A tryptophan, the second of an adjacent pair, sits in a helical stretch near the C-terminus of TssJ, a lipoprotein of the type VI secretion system of Photobacterium. This protein, or possibly one domain of it, was the target for a nanobody of 113 residues. All structures and binding outcomes described here are computer predictions, not measurements.

The target sequence was: MKRRPFINRGALIYSAIGVISSLLLGCSSNDNTAFVPAMDISVNLAASEDINTFDDGQSRPVIIRLYQLVDTGNFQKSDFITLYESDKSVLADSLVDSTTVAPVIPGEQRTFQLEIQQQAKFIAVLAEFADYESAAPKAYTAIVEEPEDYPLIIRITSNKVEISQPVEDAWWNVF

The starting nanobody was: QVQLVESGGGLVQPGRSLRLSCAASGYTSGKLRMAWYRQAPGKQRELVASITGRGRTKYADSVKGRFTISRDNGKNTVYLQMNSLKPEDTAVYYCNVVGLDYWGQGTQVTVSS

The predicted pose of the binder on its target:
Amino acid sequence: MKRRPFINRGALIYSAIGVISSLLLGCSSNDNTAFVPAMDISVNLAASEDINTFDDGQSRPVIIRLYQLVDTGNFQKSDFITLYESDKSVLADSLVDSTTVAPVIPGEQRTFQLEIQQQAKFIAVLAEFADYESAAPKAYTAIVEEPEDYPLIIRITSNKVEISQPVEDAWWNVF
Amino acid sequence: QVQLVESGGGLVQPGRSLRLSCAASGYTSGKLRMAWYRQAPGKQRELVASITGRGRTKYADSVKGRFTISRDNGKNTVYLQMNSLKPEDTAVYYCNVVGLDYWGQGTQVTVSS
Repeated sequence: MKRRPFINRGALIYSAIGVISSLLLGCSSNDNTAFVPAMDISVNLAASEDINTFDDGQSRPVIIRLYQLVDTGNFQKSDFITLYESDKSVLADSLVDSTTVAPVIPGEQRTFQLEIQQQAKFIAVLAEFADYESAAPKAYTAIVEEPEDYPLIIRITSNKVEISQPVEDAWWNVF
Repeated sequence: QVQLVESGGGLVQPGRSLRLSCAASGYTSGKLRMAWYRQAPGKQRELVASITGRGRTKYADSVKGRFTISRDNGKNTVYLQMNSLKPEDTAVYYCNVVGLDYWGQGTQVTVSS
């Protein structure tokens, strides 16, 4: 019944493929391609005190990965180990960009900026929980209209990760 | 982390005005949608007014025409001008970034004769 820590499983920093240029205006293979700049959105991340527990009941820092996706099919159907070991090949052409967040400490709140590529329609999160077999380590959310106006919210509680981008929705109009 | 401090509340007679202020610190994006909420005793917190980074506003029907939300991005401050106050406006008033789930102390507004 022992879980092995994931910290020893390879590269500490995971770089996104295609680091060479952040602007994806390539050779002019089609005449209708327009320059569309990326945009920065605010991310609010909060972790409870009891995150990433293992057999000894001690909470631990957790590494999270953020994926920008055009669709969620490959992400949803892949299990934790498959994404952990082979995310780029598994996500394949659904993957627009990936970012590894600095380790999240129990009880931490953090605000940072994330550069969103224009092609992205979803943000997905993978939390590298030690107890991944019983955890909820995957979540995703659709990027809202006017994404610069609303923070992206990431919550980590116990062995579960959640992500959303809340807006003023229909409840406002019912009043 | 984000710090939001409300001020400007008080006790006033019906028909009078108050101006609430919300000073933000520790959060640097002036693009975020900000809002005023209120909570009367025994009631759920409700959205009163919101404003985008570019200044577009929305209001609850109960305050439309009487309240005005505004912002000064240079001072990182959001305001709520409350005119023609009624007893039913009595509440603790809070400001926040839309979507955030933590709250400061708020500022008490009491409207009574």

Residues are numbered sequentially along each chain, without an antibody numbering scheme. Each variant was made from the current lead, the best design up to that point, and compared with it. The starting nanobody, which served as the first lead, had no reliably predicted position on the target.

Changing valine 98 to isoleucine in CDR3 yielded a binder predicted to grip the target less firmly than the current lead. The mutation added one carbon to a branched, nonpolar side chain. Neither design settled into a credible complex, so no contact could explain the difference.

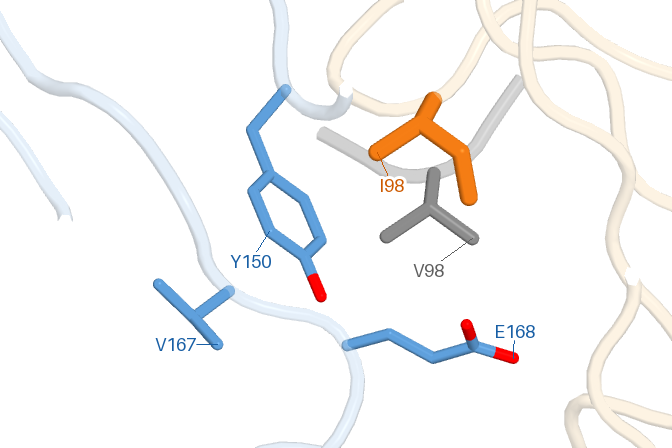
Valine 98 to isoleucine near the target's Tyr150, Val167 and Glu168, with the old side chain in gray, the new one in orange and target residues in blue. Here and below, any dashes link polar atoms that lie close in one sampled model; the text goes by what most predictions agree on, which may be fewer bonds.

Mutating lysine 58 to phenylalanine in CDR2, together with aspartate 101 to threonine in CDR3, was expected to weaken binding. Two charged side chains gave way to an aromatic ring and a small polar group. The placement remained uncertain, and the two effects could not be separated.

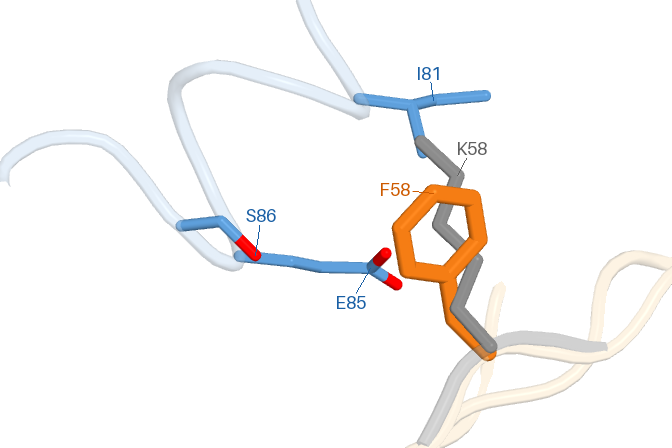
Lysine 58 to phenylalanine, with the old binder laid onto the new pose near the target's Ile81, Glu85 and Ser86.

Relative to the current lead, tyrosine 27 to histidine in CDR1 and leucine 100 to valine in CDR3 weakened the predicted association. Both mutations made a side chain smaller, but there was no dependable interface in which to trace the consequences.

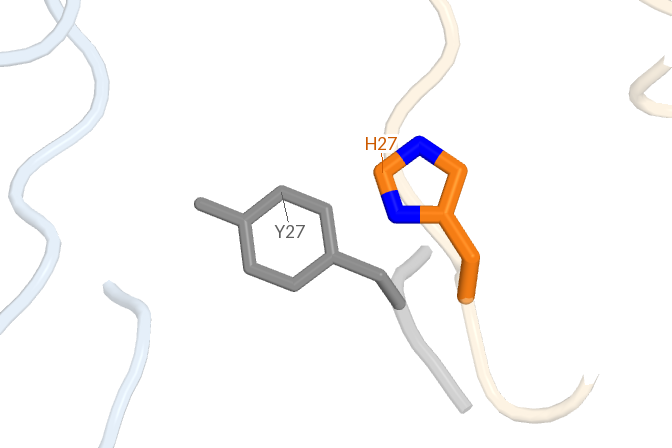
Tyrosine 27 to histidine, with the old binder laid onto the new pose and no target residue close enough to draw.

Changing lysine 31 to valine in CDR1 gave a binder with a looser predicted hold on the target. A long, positively charged side chain became short and nonpolar. Neither version had a trustworthy partner on the target, which left the cause open.

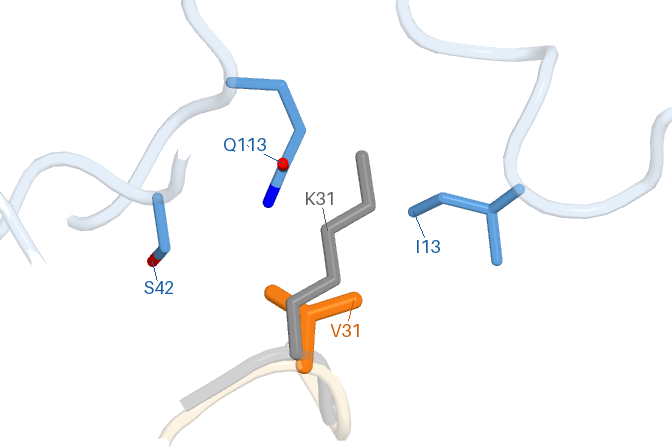
Lysine 31 to valine, with the old binder laid onto the new pose near the target's Ile13, Ser42 and Gln113.

The paired CDR1 mutations lysine 31 to arginine and leucine 32 to arginine were expected to reduce binding. The first preserved a positive charge, while the second put a charge in place of a hydrophobic group. No convincing complex emerged, and neither mutation could be blamed individually.

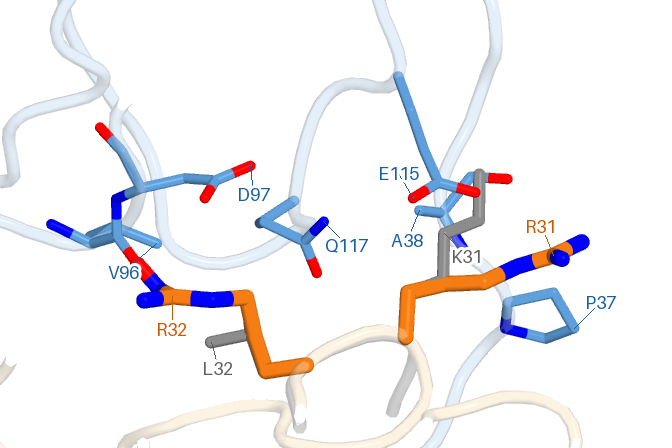
Lysine 31 to arginine and leucine 32 to arginine, with the old binder laid onto the new pose near the target's Asp97, Glu115 and Gln117.

Compared with the current lead, leucine 100 to phenylalanine weakened the modelled association. The CDR3 side chain stayed hydrophobic but became larger and flatter. With the binder's position still unresolved, there was no sound evidence for either a clash or a lost contact.

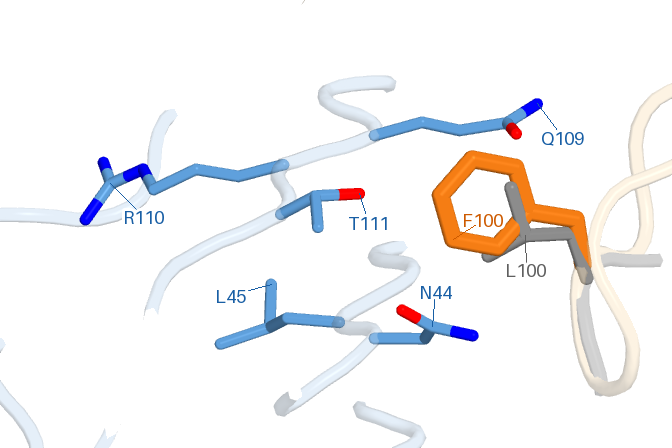
Leucine 100 to phenylalanine near the target's Asn44, Gln109 and Thr111.

Mutating lysine 58 to leucine produced a binder computed to hold the target less tightly. This was the second nonpolar replacement at this CDR2 position, now tested alone. The result hinted that the lysine's charge or reach was useful, although no reliable contacts supported that inference.

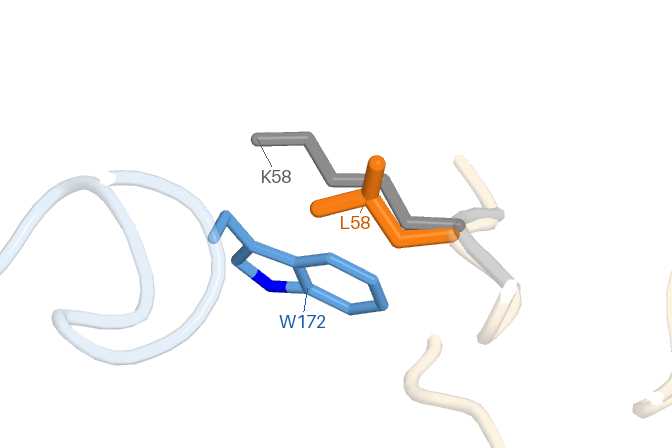
Lysine 58 to leucine, with the old binder laid onto the new pose near the target's Trp172.

Changing glycine 99 to serine in CDR3 was predicted to impair binding. Glycine permits backbone angles that other residues adopt poorly, so serine may have restricted the loop. The complex was too uncertain to test this idea.

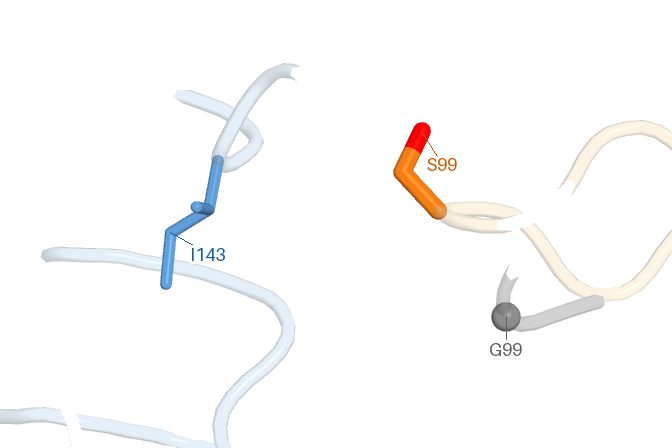
Glycine 99 to serine, with the old binder laid onto the new pose near the target's Ile143.

Against the current lead, leucine 32 to phenylalanine in CDR1 and valine 98 to leucine in CDR3 lowered the predicted strength of association. Both enlarged a hydrophobic side chain, yet the added bulk did not give the nanobody a defined place on the target.

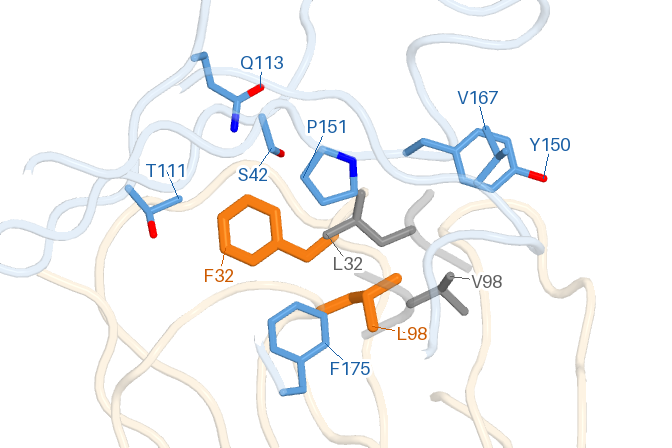
Leucine 32 to phenylalanine and valine 98 to leucine near the target's Ser42, Tyr150, Pro151 and Val167.

Combining serine 50 to histidine with arginine 56 to histidine yielded a binder with a weaker predicted grip. CDR2 gained two imidazole rings and lost a hydroxyl and a positive charge. Again no dependable contacts accounted for the result, and the starting sequence remained the lead.

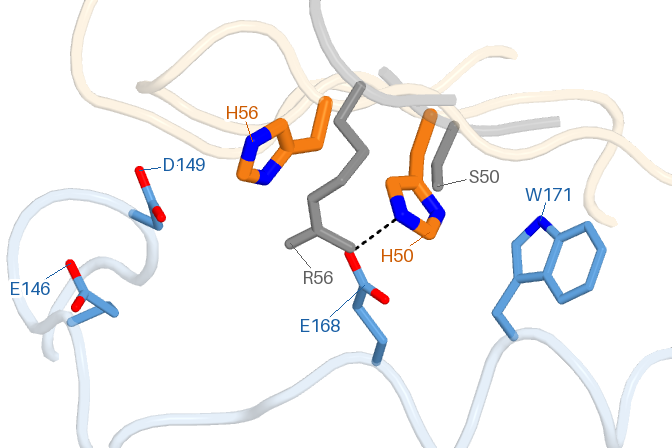
Serine 50 to histidine and arginine 56 to histidine near the target's Glu146, Asp149, Glu168 and Trp171.

The CDR1 mutations tyrosine 27 to tryptophan and arginine 33 to lysine were together expected to improve binding. The nanobody now took up a well-defined position. Its Trp27 lay against the target's strand residues Ser42, Asn44 and Thr111, as well as Pro151 in a loop. Its Lys33 rested against the target's Asp149 and Tyr150 and formed a backbone-to-backbone hydrogen bond with Asp149.

The broad indole ring plausibly covered more surface than tyrosine could, while lysine kept a positive charge beside an acidic region. A backbone bond requires no particular side chain, however, and neither mutation was tested alone. Both were carried forward in the new lead.

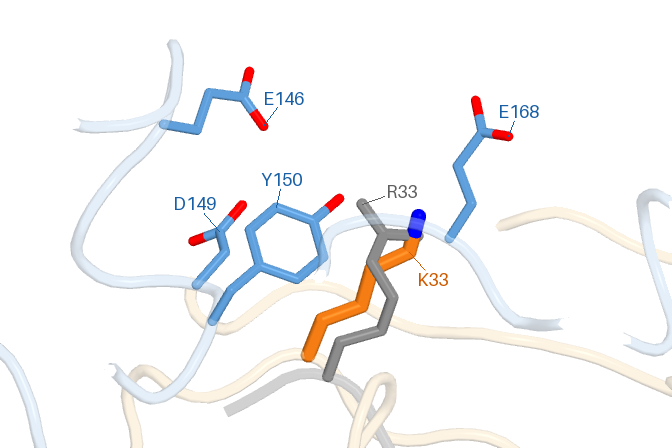
Arginine 33 to lysine near the target's Glu146, Asp149, Tyr150 and Glu168.

Relative to the current lead, arginine 54 to tyrosine in CDR2 greatly weakened the predicted association. The binder's Arg54 had formed a salt bridge with the target's Asp149, and with tyrosine in its place the whole complex became uncertain. A neutral ring cannot supply that charge pairing, which suggested that the bridge had helped to hold the binder in position.

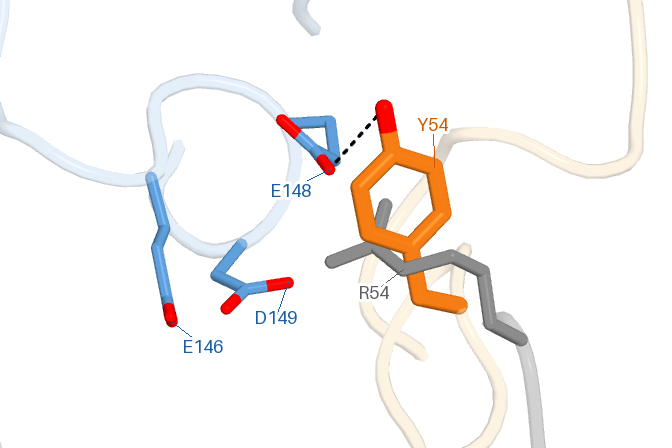
Arginine 54 to tyrosine near the target's Glu146, Glu148 and Asp149.

Changing threonine 52 to serine in CDR2 gave a binder predicted to grip the target far more firmly. Thr52 had only grazed the target's Asp149, and Ser52 made no consistent contact at all. Elsewhere, the binder's Lys33 gained a salt bridge with the target's Glu168, while its Trp27 lost contact with the target's Ser42.

The benefit therefore appeared to be indirect. Removing a methyl group may have let the loops settle slightly differently, bringing the lysine within reach of the glutamate. This variant became the lead.

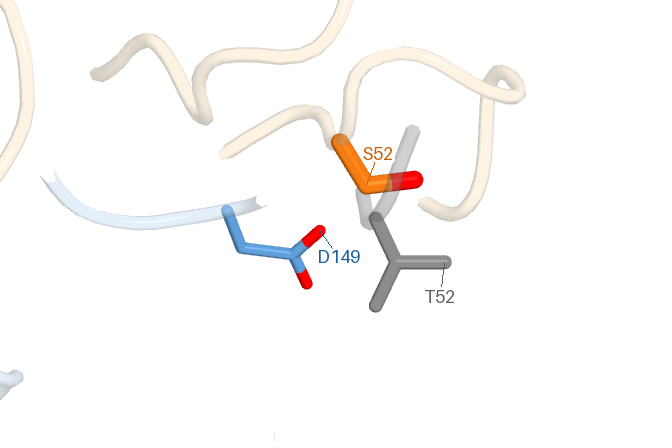
Threonine 52 to serine near the target's Asp149.

Mutating lysine 31 to isoleucine along with leucine 32 to phenylalanine was expected to weaken binding severely. In the lead, the binder's Lys31 lay along the target's Glu148 and formed a salt bridge with it, while Leu32 nestled against the target's Ser42, Tyr150 and Pro151. The variant could no longer be placed reliably. The lost charge, a poorly fitting ring or both could have been responsible.

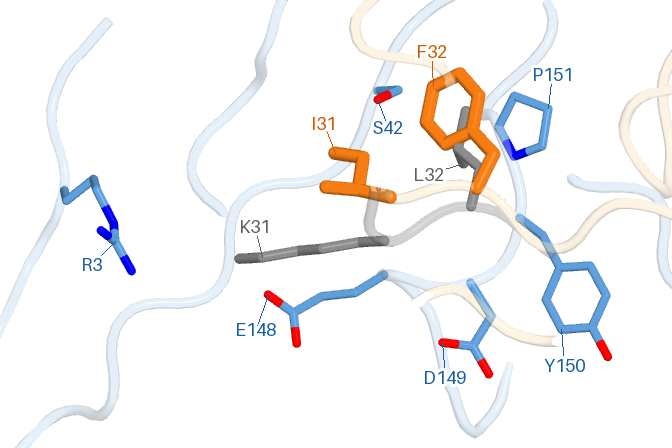
Lysine 31 to isoleucine and leucine 32 to phenylalanine, with the variant laid onto the earlier design's pose near the target's Glu148, Tyr150 and Pro151.

Compared with the current lead, leucine 100 to serine sharply weakened the modelled association. The binder's Leu100 had rested against the target's Asn44, and the serine variant had no well-defined binding position. Serine was probably too small to fill the same space. Phenylalanine had also fared worse here, as had valine in a double mutant, which was consistent with a preference for leucine's size and shape, though both came from the poorly defined starting complex.

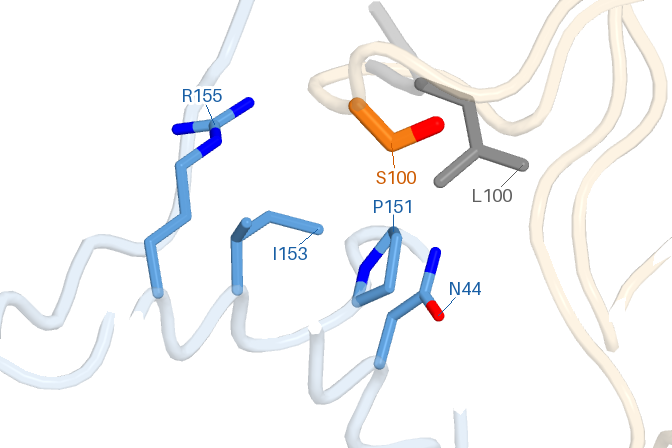
Leucine 100 to serine near the target's Asn44, Pro151, Ile153 and Arg155.

Changing lysine 31 to isoleucine alone yielded a binder with a much weaker predicted grip. Isoleucine could not pair with the target's Glu148, and the defined complex was lost even with the binder's Leu32 intact. This mutation was thus sufficient for a large loss, probably through the missing salt bridge, and the effect of phenylalanine at position 32 remained unknown.

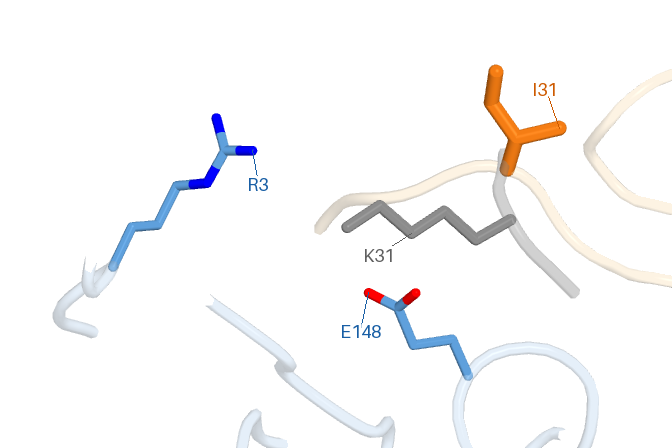
Lysine 31 to isoleucine, with the variant laid onto the earlier design's pose near the target's Arg3 and Glu148.

Mutating valine 98 to isoleucine in the current lead was expected to improve binding. The binder's Val98 had touched the target's Tyr150 and Glu168. Ile98 kept both contacts and also reached Val167, a suitably nonpolar partner for its extra carbon. Elsewhere, the binder's Thr28 gained a hydrogen bond to the target's Gln113, and its Arg56 lost a salt bridge with the target's Glu146.

The same mutation had been unfavorable in the starting sequence, so the extra carbon apparently helped only once the binder was seated. The variant became the lead.

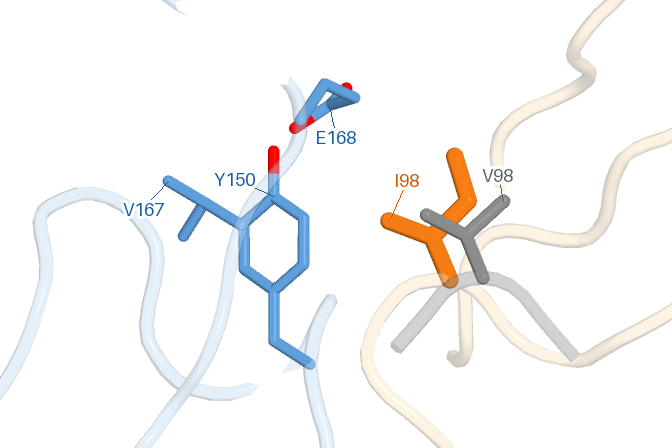
Valine 98 to isoleucine near the target's Tyr150, Val167 and Glu168.

This design was the best overall, with a confidently modelled interface and far stronger predicted binding than the start. It carried tyrosine 27 to tryptophan, arginine 33 to lysine, threonine 52 to serine and valine 98 to isoleucine.

Its sequence was: QVQLVESGGGLVQPGRSLRLSCAASGWTSGKLKMAWYRQAPGKQRELVASISGRGRTKYADSVKGRFTISRDNGKNTVYLQMNSLKPEDTAVYYCNVIGLDYWGQGTQVTVSS

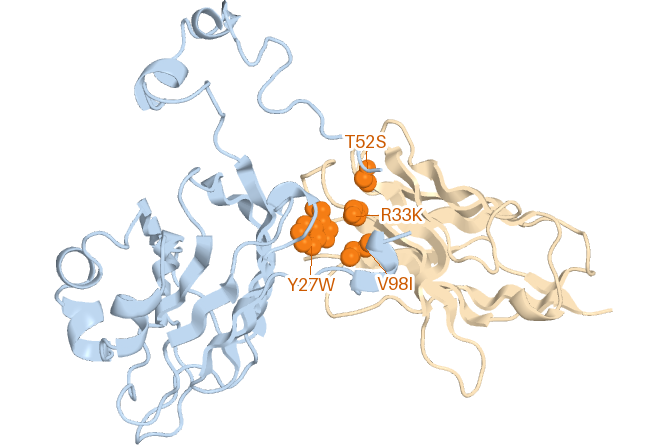
The whole final complex, with the target in pale blue, the binder in pale orange and the side chains that differ from the start as orange spheres.

Against this target, the predictions favored positive side chains facing acidic residues: the binder's Lys31 paired with the target's Glu148, and Lys33 paired with Glu168 while bonding to Tyr150 and the backbone of Asp149. Beside these, they favored medium-sized aliphatic groups, with the binder's Leu32, Val97 and Ile98 covering the target's Tyr150, Pro151 and Val167 between them, and Leu100 meeting Asn44. Trp27 and Arg54 made contacts in an earlier lead but were not among the final ones, so their continuing roles were less certain.

The target's Trp172 provided another anchor, surrounded by the binder's Leu47, Ser50, Lys58 and Ala60. Ser50 hydrogen-bonded to it, and Lys58 bonded to the target backbone there and at Asn173. The binder's Asp101 paired with the target's Arg155, its Thr28 bonded to Gln113, and its Gln1 touched Gln109. None of these contacts was tested by mutation in a well-defined complex.

The predictions thus favored a binder that kept its charge pairs and close aliphatic fit, with a small serine at position 52. They argued most strongly against a nonpolar residue at position 31, a neutral ring in place of Arg54 and a small polar residue at position 100.